How does a binder grip a surface that mixes greasy side chains with acidic and basic ones? Covering the nonpolar parts releases water, but any charge buried along the way needs a partner. That is the problem posed by this site on a response regulator from Burkholderiales, and the binder is a nanobody.

Target sequence: SAGLGQGSCFRLWLPYLPPSTPVLRTGNTADPSILKGLRVLLVDDSLEGLEGFRSLLELEGAQVRAESSPEAALEAASESEFDLILSDIGMPTMSGYELIAKLRELPACRVVPAIALTGFGREQDAAEALRAGFDAHLGKPVTLNALLVAIGGNLGKSSEY

Starting nanobody: QVKLEESGGGLVQAGGSLRLSCAASERDVRFFPMAWFRQAPGAEREFVAVIRFLSGRAYYADSVKGRFTISRDNAKVTVYLQMNNLKREDTAVYFCAVRRRGAGGFSASSYAYWGQGTQVTVSS

Every structure and verdict here comes from computation, not from measured binding. Residues are numbered sequentially along each chain, without an antibody numbering scheme. Edits are always in the nanobody, and each mutant is built on and compared with the baseline, the best design so far.

## Mutant 1

Q: In CDR1, F31 rests against target I34 and I151, and F32 against target L38. Would F31H with F32Q hurt binding?

A: Yes, it is predicted to hurt badly, and the baseline stays. No reliable bound arrangement emerges. Polar groups probably make poor partners for these aliphatic side chains, though the two edits cannot be judged separately.

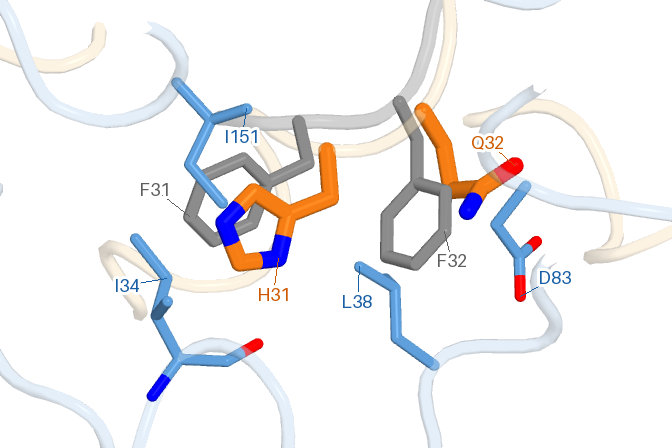
F31H and F32Q overlaid on the baseline pose near target I34, L38 and I151, with old side chains gray, new ones orange and target residues blue. The close-ups each come from a single predicted structure, whose polar contacts are dashed; the description keeps to bonds found in a majority of the models.

## Mutant 2

Q: In CDR2, R52 forms a salt bridge with target D135, hydrogen-bonds to the target's R110 backbone, and lies against its V111, V112 and like-charged R104. Neighboring L54 meets target P113, I115 and D135. Does R52F with L54M help or harm?

A: It harms, heavily, in the prediction, so both edits are dropped. The complex cannot be placed with confidence. Phenylalanine supplies neither of arginine's polar bonds, a likely cause, although L54M may contribute.

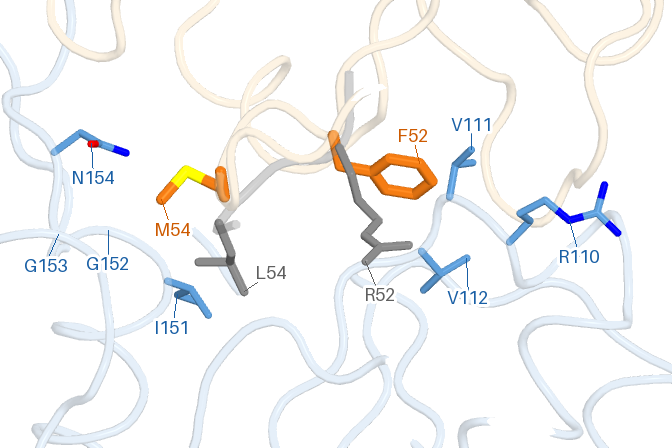
R52F and L54M overlaid on the baseline pose, with target R110, V111, V112 and I151.

## Mutant 3

Q: R30 in CDR1 has no lasting partner, while R52 pairs with target D135. Tighter or looser after R30T and R52M?

A: Much looser, by the model, and the baseline stands. The docking becomes uncertain. Methionine keeps a long, flexible chain but loses the charged tip, which suggests that shape alone is insufficient at 52. R30T remains a possible contributor.

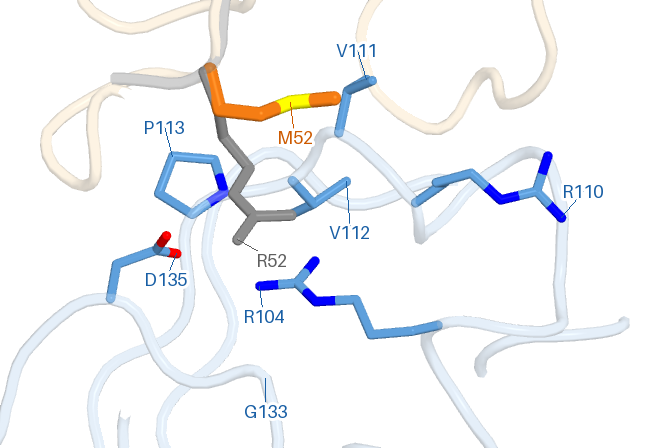
R52M overlaid on the baseline pose, with target R104, R110, V111 and D135.

## Mutant 4

Q: R30 is still unengaged, and F31 touches target I34 and I151. Would R30H with F31I weaken the grip?

A: No, it should help, and this mutant becomes the baseline. H30 leans on target G152 and hydrogen-bonds to the target backbone at I151 and G152. I31 keeps the old nonpolar partners, and binder R52 reaches target P113. The pair plausibly adds polar bonding without giving up greasy contact.

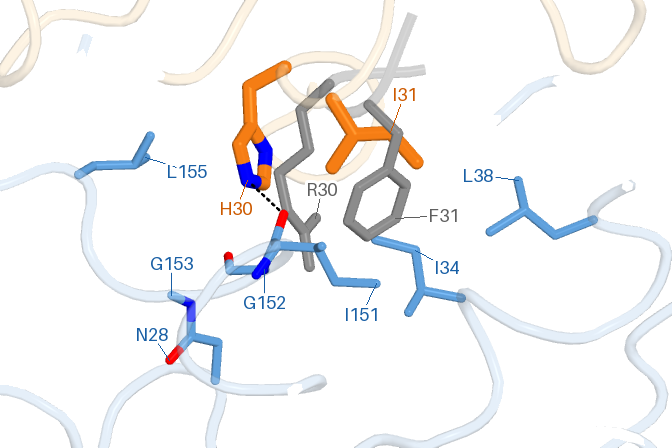
R30H and F31I beside target I34, I151 and G152.

## Mutant 5

Q: I31 sits against target I34 and I151, and L54 against target I115 and D135. In plain terms, do I31E and L54N help or harm?

A: The predicted harm is large, and neither is kept. No dependable binding mode is found. Both edits put polar groups against nonpolar surface, where shedding water probably costs more than it repays.

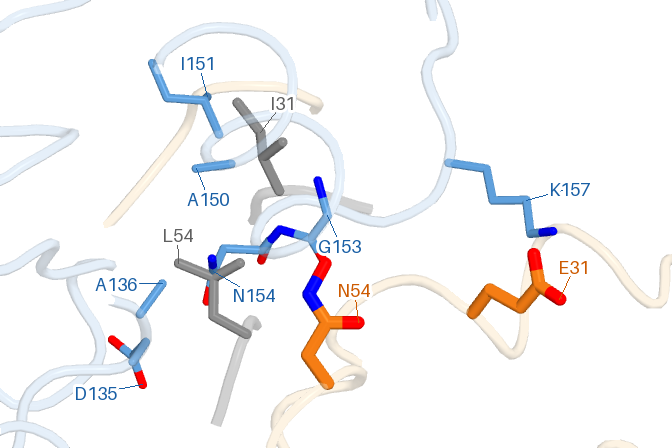
I31E and L54N, with target D135, A136, A150 and I151.

## Mutant 6

Q: F106 in CDR3 only grazes target R110 and V111. Is binding tighter or looser after F106L?

A: Looser, as computed, so phenylalanine stays. L106 settles against target R110, and binder R99 and G104 gain hydrogen bonds to target F82 and E81 respectively. However, binder H30 loses its bond to target I151, and binder R52 leaves target V112 and P113. The ring may help seat the whole nanobody.

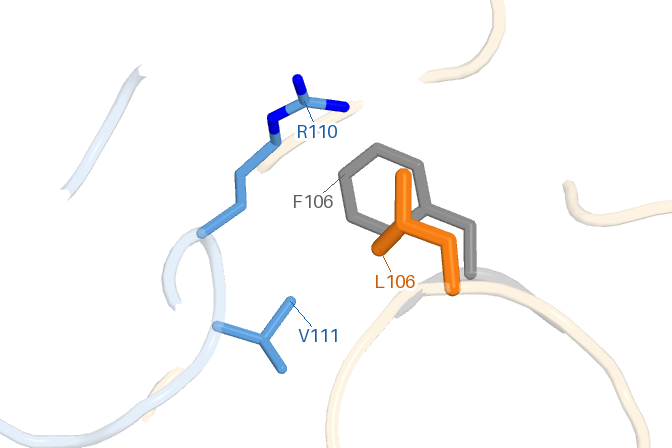
F106L beside target R110 and V111.

## Mutant 7

Q: L54 contacts target I115 and D135, and A103 in CDR3 touches target E81. Would L54S with A103S hurt?

A: Yes, a severe loss is predicted, and the baseline is unchanged. The model finds no convincing complex. Serine is too short and polar to cover what leucine did, making position 54 the likelier cause.

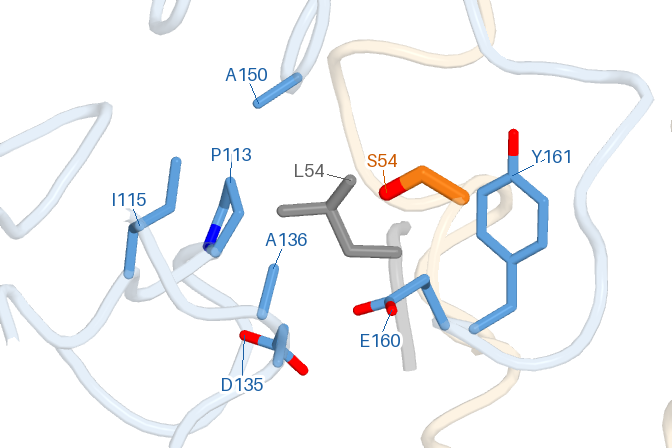
L54S overlaid on the baseline pose, with target P113, I115, D135 and A136.

## Mutant 8

Q: R52 bridges to target D135 and bonds to the target backbone at R110 and G133, close to positive target R104. R57, also in CDR2, brushes target L130. Do R52E and R57E help or harm?

A: They are expected to harm greatly and are discarded. The bound position is unresolved. Glutamate at 52 might suit target R104, but it would repel target D135 and cannot donate hydrogen bonds to backbone carbonyls. The share due to R57E is unknown.

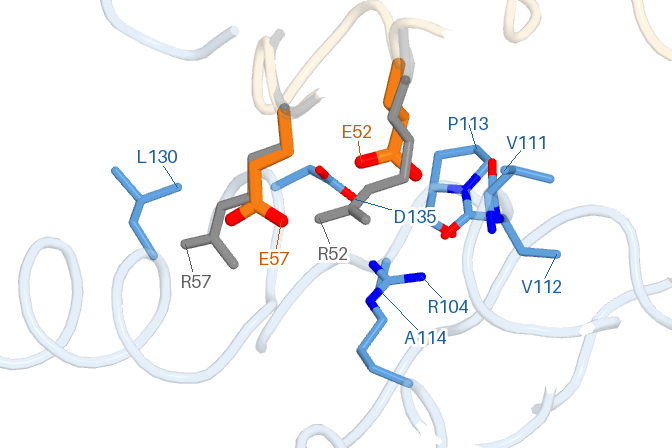
R52E and R57E overlaid on the baseline pose, with target R104, V111, L130 and D135.

## Mutant 9

Q: F32 lies against target L38. Tighter or looser after F32P alone?

A: Far looser in the prediction, so F32 remains. No trustworthy pose results. Proline removes the large ring and constrains the backbone just ahead of binder P33, so lost contact, a distorted loop or both could be responsible.

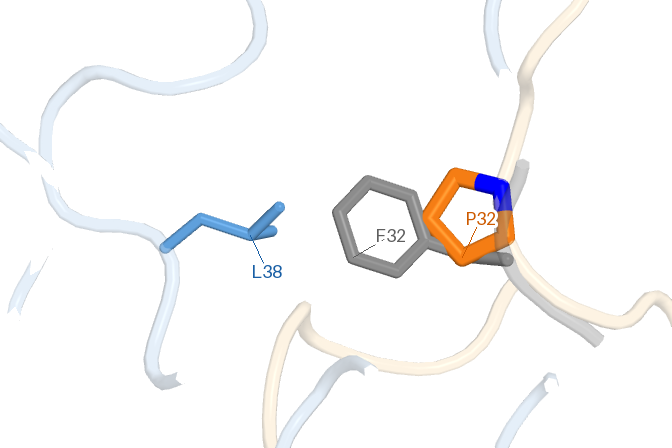
F32P overlaid on the baseline pose beside target L38.

## Mutant 10

Q: D28 in CDR1 skims target I34, F53 in CDR2 touches target I151, and A103 meets target E81. Would D28S, F53L and A103S together hurt?

A: No, they are predicted to help, and all enter the baseline. The S103 backbone hydrogen-bonds to target E81, S28 still skims target I34, and L53 has no consistent partner. Binder I31 trades target I34 for P113, while binder R52 loses target V112 and P113. These mixed changes single out no cause, but tolerating A103S here strengthens the suspicion of L54S in mutant 7.

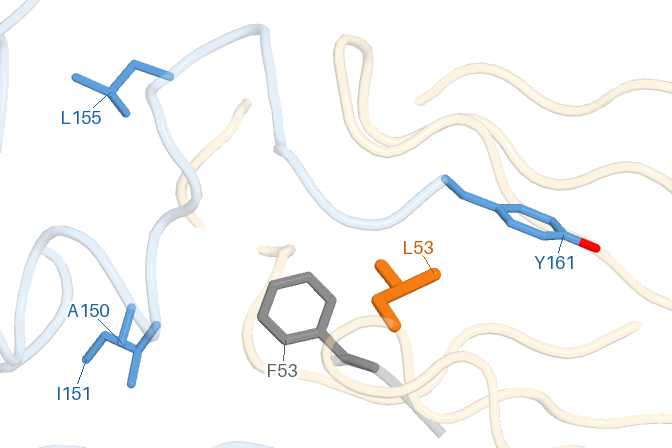
F53L, with target A150, I151 and L155.

## Mutant 11

Q: R57 now hydrogen-bonds to the backbone of target L130, and G105 in CDR3 lightly touches target V111. Do R57Y and G105S help or harm?

A: They harm predicted binding and are left behind. Neither new residue holds a contact, and the nanobody moves on the target. A bulky ring at 57 or a less flexible backbone at 105 could be responsible.

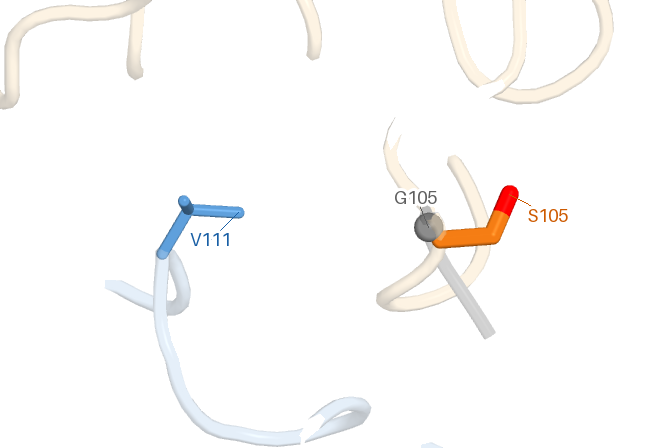
G105S beside target V111.

## Mutant 12

Q: P33 in CDR1 rests on target V111, while the binder's Y111 in CDR3 has no regular partner. Tighter or looser after P33T and Y111F?

A: Tighter, by prediction, and both carry forward. T33 keeps the contact with target V111 and adds a hydrogen bond to its backbone, which proline could not donate. Binder F111 stays unengaged. As the nanobody resettles, its R52 gains target V112 and its L54 gains target I115 and A136, while its H30 and I31 ease off target G152 and P113 respectively. The new bond is an attractive explanation, though P33T is not tested alone.

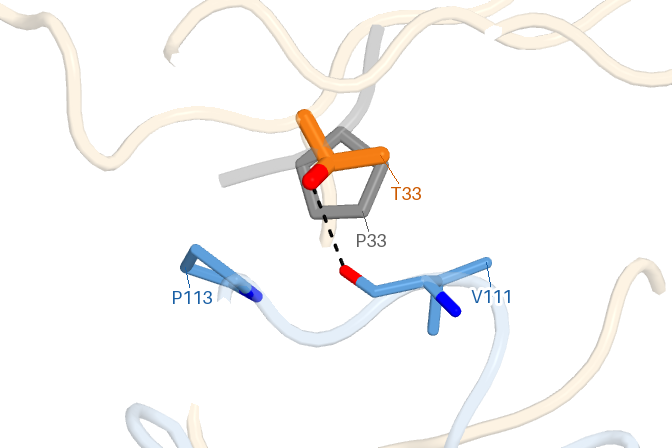
P33T beside target V111 and P113.

## Mutant 13

Q: G105 sits in faint contact with target P107, A108 and V111. Would G105L hurt?

A: Yes, sharply, according to the model, so glycine stays. L105 does press against target P107 and V111, but added contact need not mean better fit. Since the serine mutant also fares worse, this position may need glycine's small size or backbone freedom.

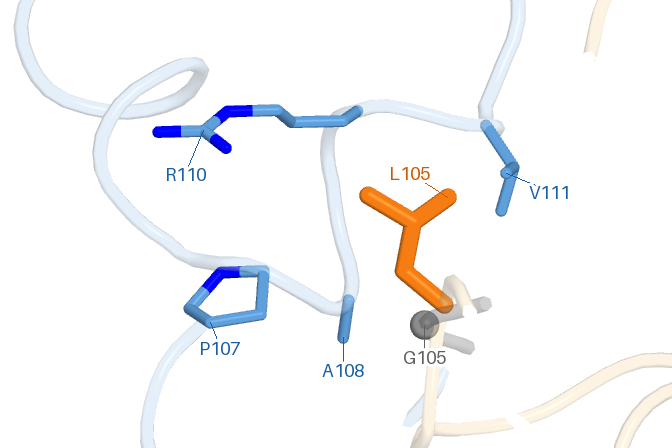
G105L beside target P107, A108, R110 and V111.

## Mutant 14

Q: R57 still hydrogen-bonds to the target's L130 backbone. Does R57M alone help or harm?

A: It helps in the prediction, and joins the baseline. M57 has no persistent partner, but binder R27 gains a hydrogen bond to the backbone of target G156, and framework N74 meets target L155. The old bond is evidently dispensable in the model. Local contacts do not explain the gain, and the tyrosine and glutamate mutants give no support to a general rule of removing this arginine.

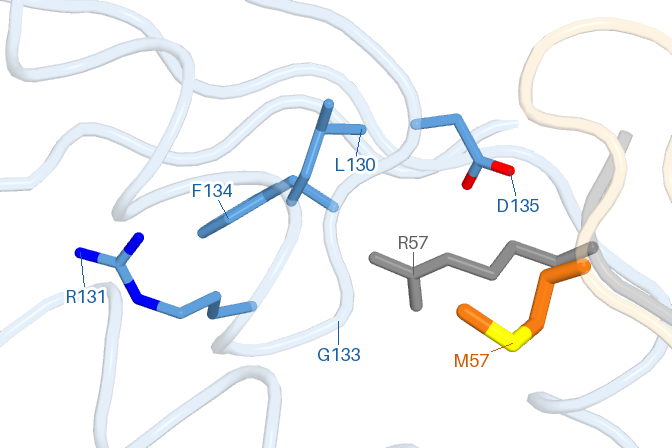
R57M, with target L130, R131, G133 and D135.

## Mutant 15

Q: I31 now just reaches target L155, and F106 lies against target R110 and V111. Tighter or looser after I31Y and F106T?

A: Looser, as modelled, and neither is retained. Y31 touches target L155 just as lightly, while T106 keeps only a glancing contact with target V111. Binder F32 gains target L38 and binder G104 bonds to target E81, but binder R27 loses its bond to target G156 and T33 stops resting on target V111. Losing the ring at 106 is a plausible cause, consistent with F106L.

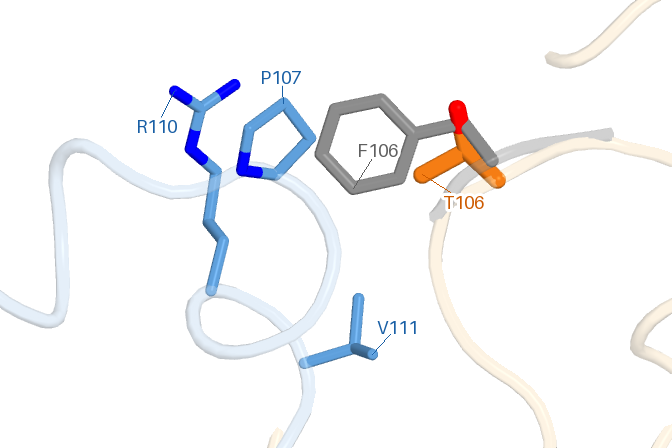
F106T beside target P107, R110 and V111.

## Mutant 16

Q: R52 retains its salt bridge with target D135 and its bond to the target's R110 backbone, while S103 grazes target E81. Would R52Y with S103I hurt?

A: Yes, the predicted damage is large, and the baseline holds. No credible docking emerges. Tyrosine can donate a hydrogen bond but cannot balance aspartate's charge. Every replacement of R52 accompanies another edit, yet their shared outcome points to the arginine.

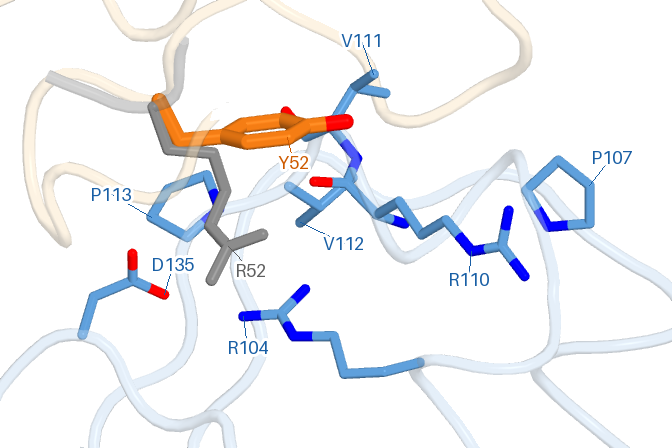
R52Y overlaid on the baseline pose, with target R104, R110, V111 and D135.

## What this target wants

The best design is mutant 14, carrying D28S, R30H, F31I, P33T, F53L, R57M, A103S and Y111F. It has a confidently modelled interface and is predicted to bind far better than the starting nanobody.

Final sequence: QVKLEESGGGLVQAGGSLRLSCAASERSVHIFTMAWFRQAPGAEREFVAVIRLLSGMAYYADSVKGRFTISRDNAKVTVYLQMNNLKREDTAVYFCAVRRRGSGGFSASSFAYWGQGTQVTVSS

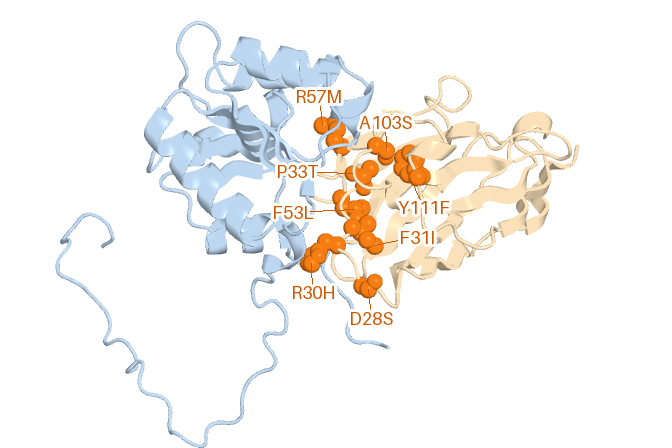
The final complex, with the target pale blue, the binder pale orange and side chains that differ from the start as orange spheres.

The predictions favor an interface built around target D135 and V111. The aspartate takes a salt bridge from binder R52, despite nearby target R104, and a hydrogen bond from binder S55. The valine is surrounded by binder T33, V50, R52, R99 and F106, with the threonine also bonding to its backbone.

Around this center, the favored designs keep nonpolar side chains: phenylalanine at binder 32 against target P113 and I151, leucine at 54 against target D135 and A136, and phenylalanine at 106 against target R110 and V111. They also carry isoleucine at 31 and methionine at 57, though neither has a firm final contact. Polar bonds line the edges, where binder R99 pairs with target D83 and binder R27 and R101 bond to the target backbone, although these residues are never varied.

The predictions argue most directly against proline at binder 32, leucine in place of G105 and a smaller residue at 106. Combined edits also warn against replacing R52 or putting polar groups at 31, 32 and 54.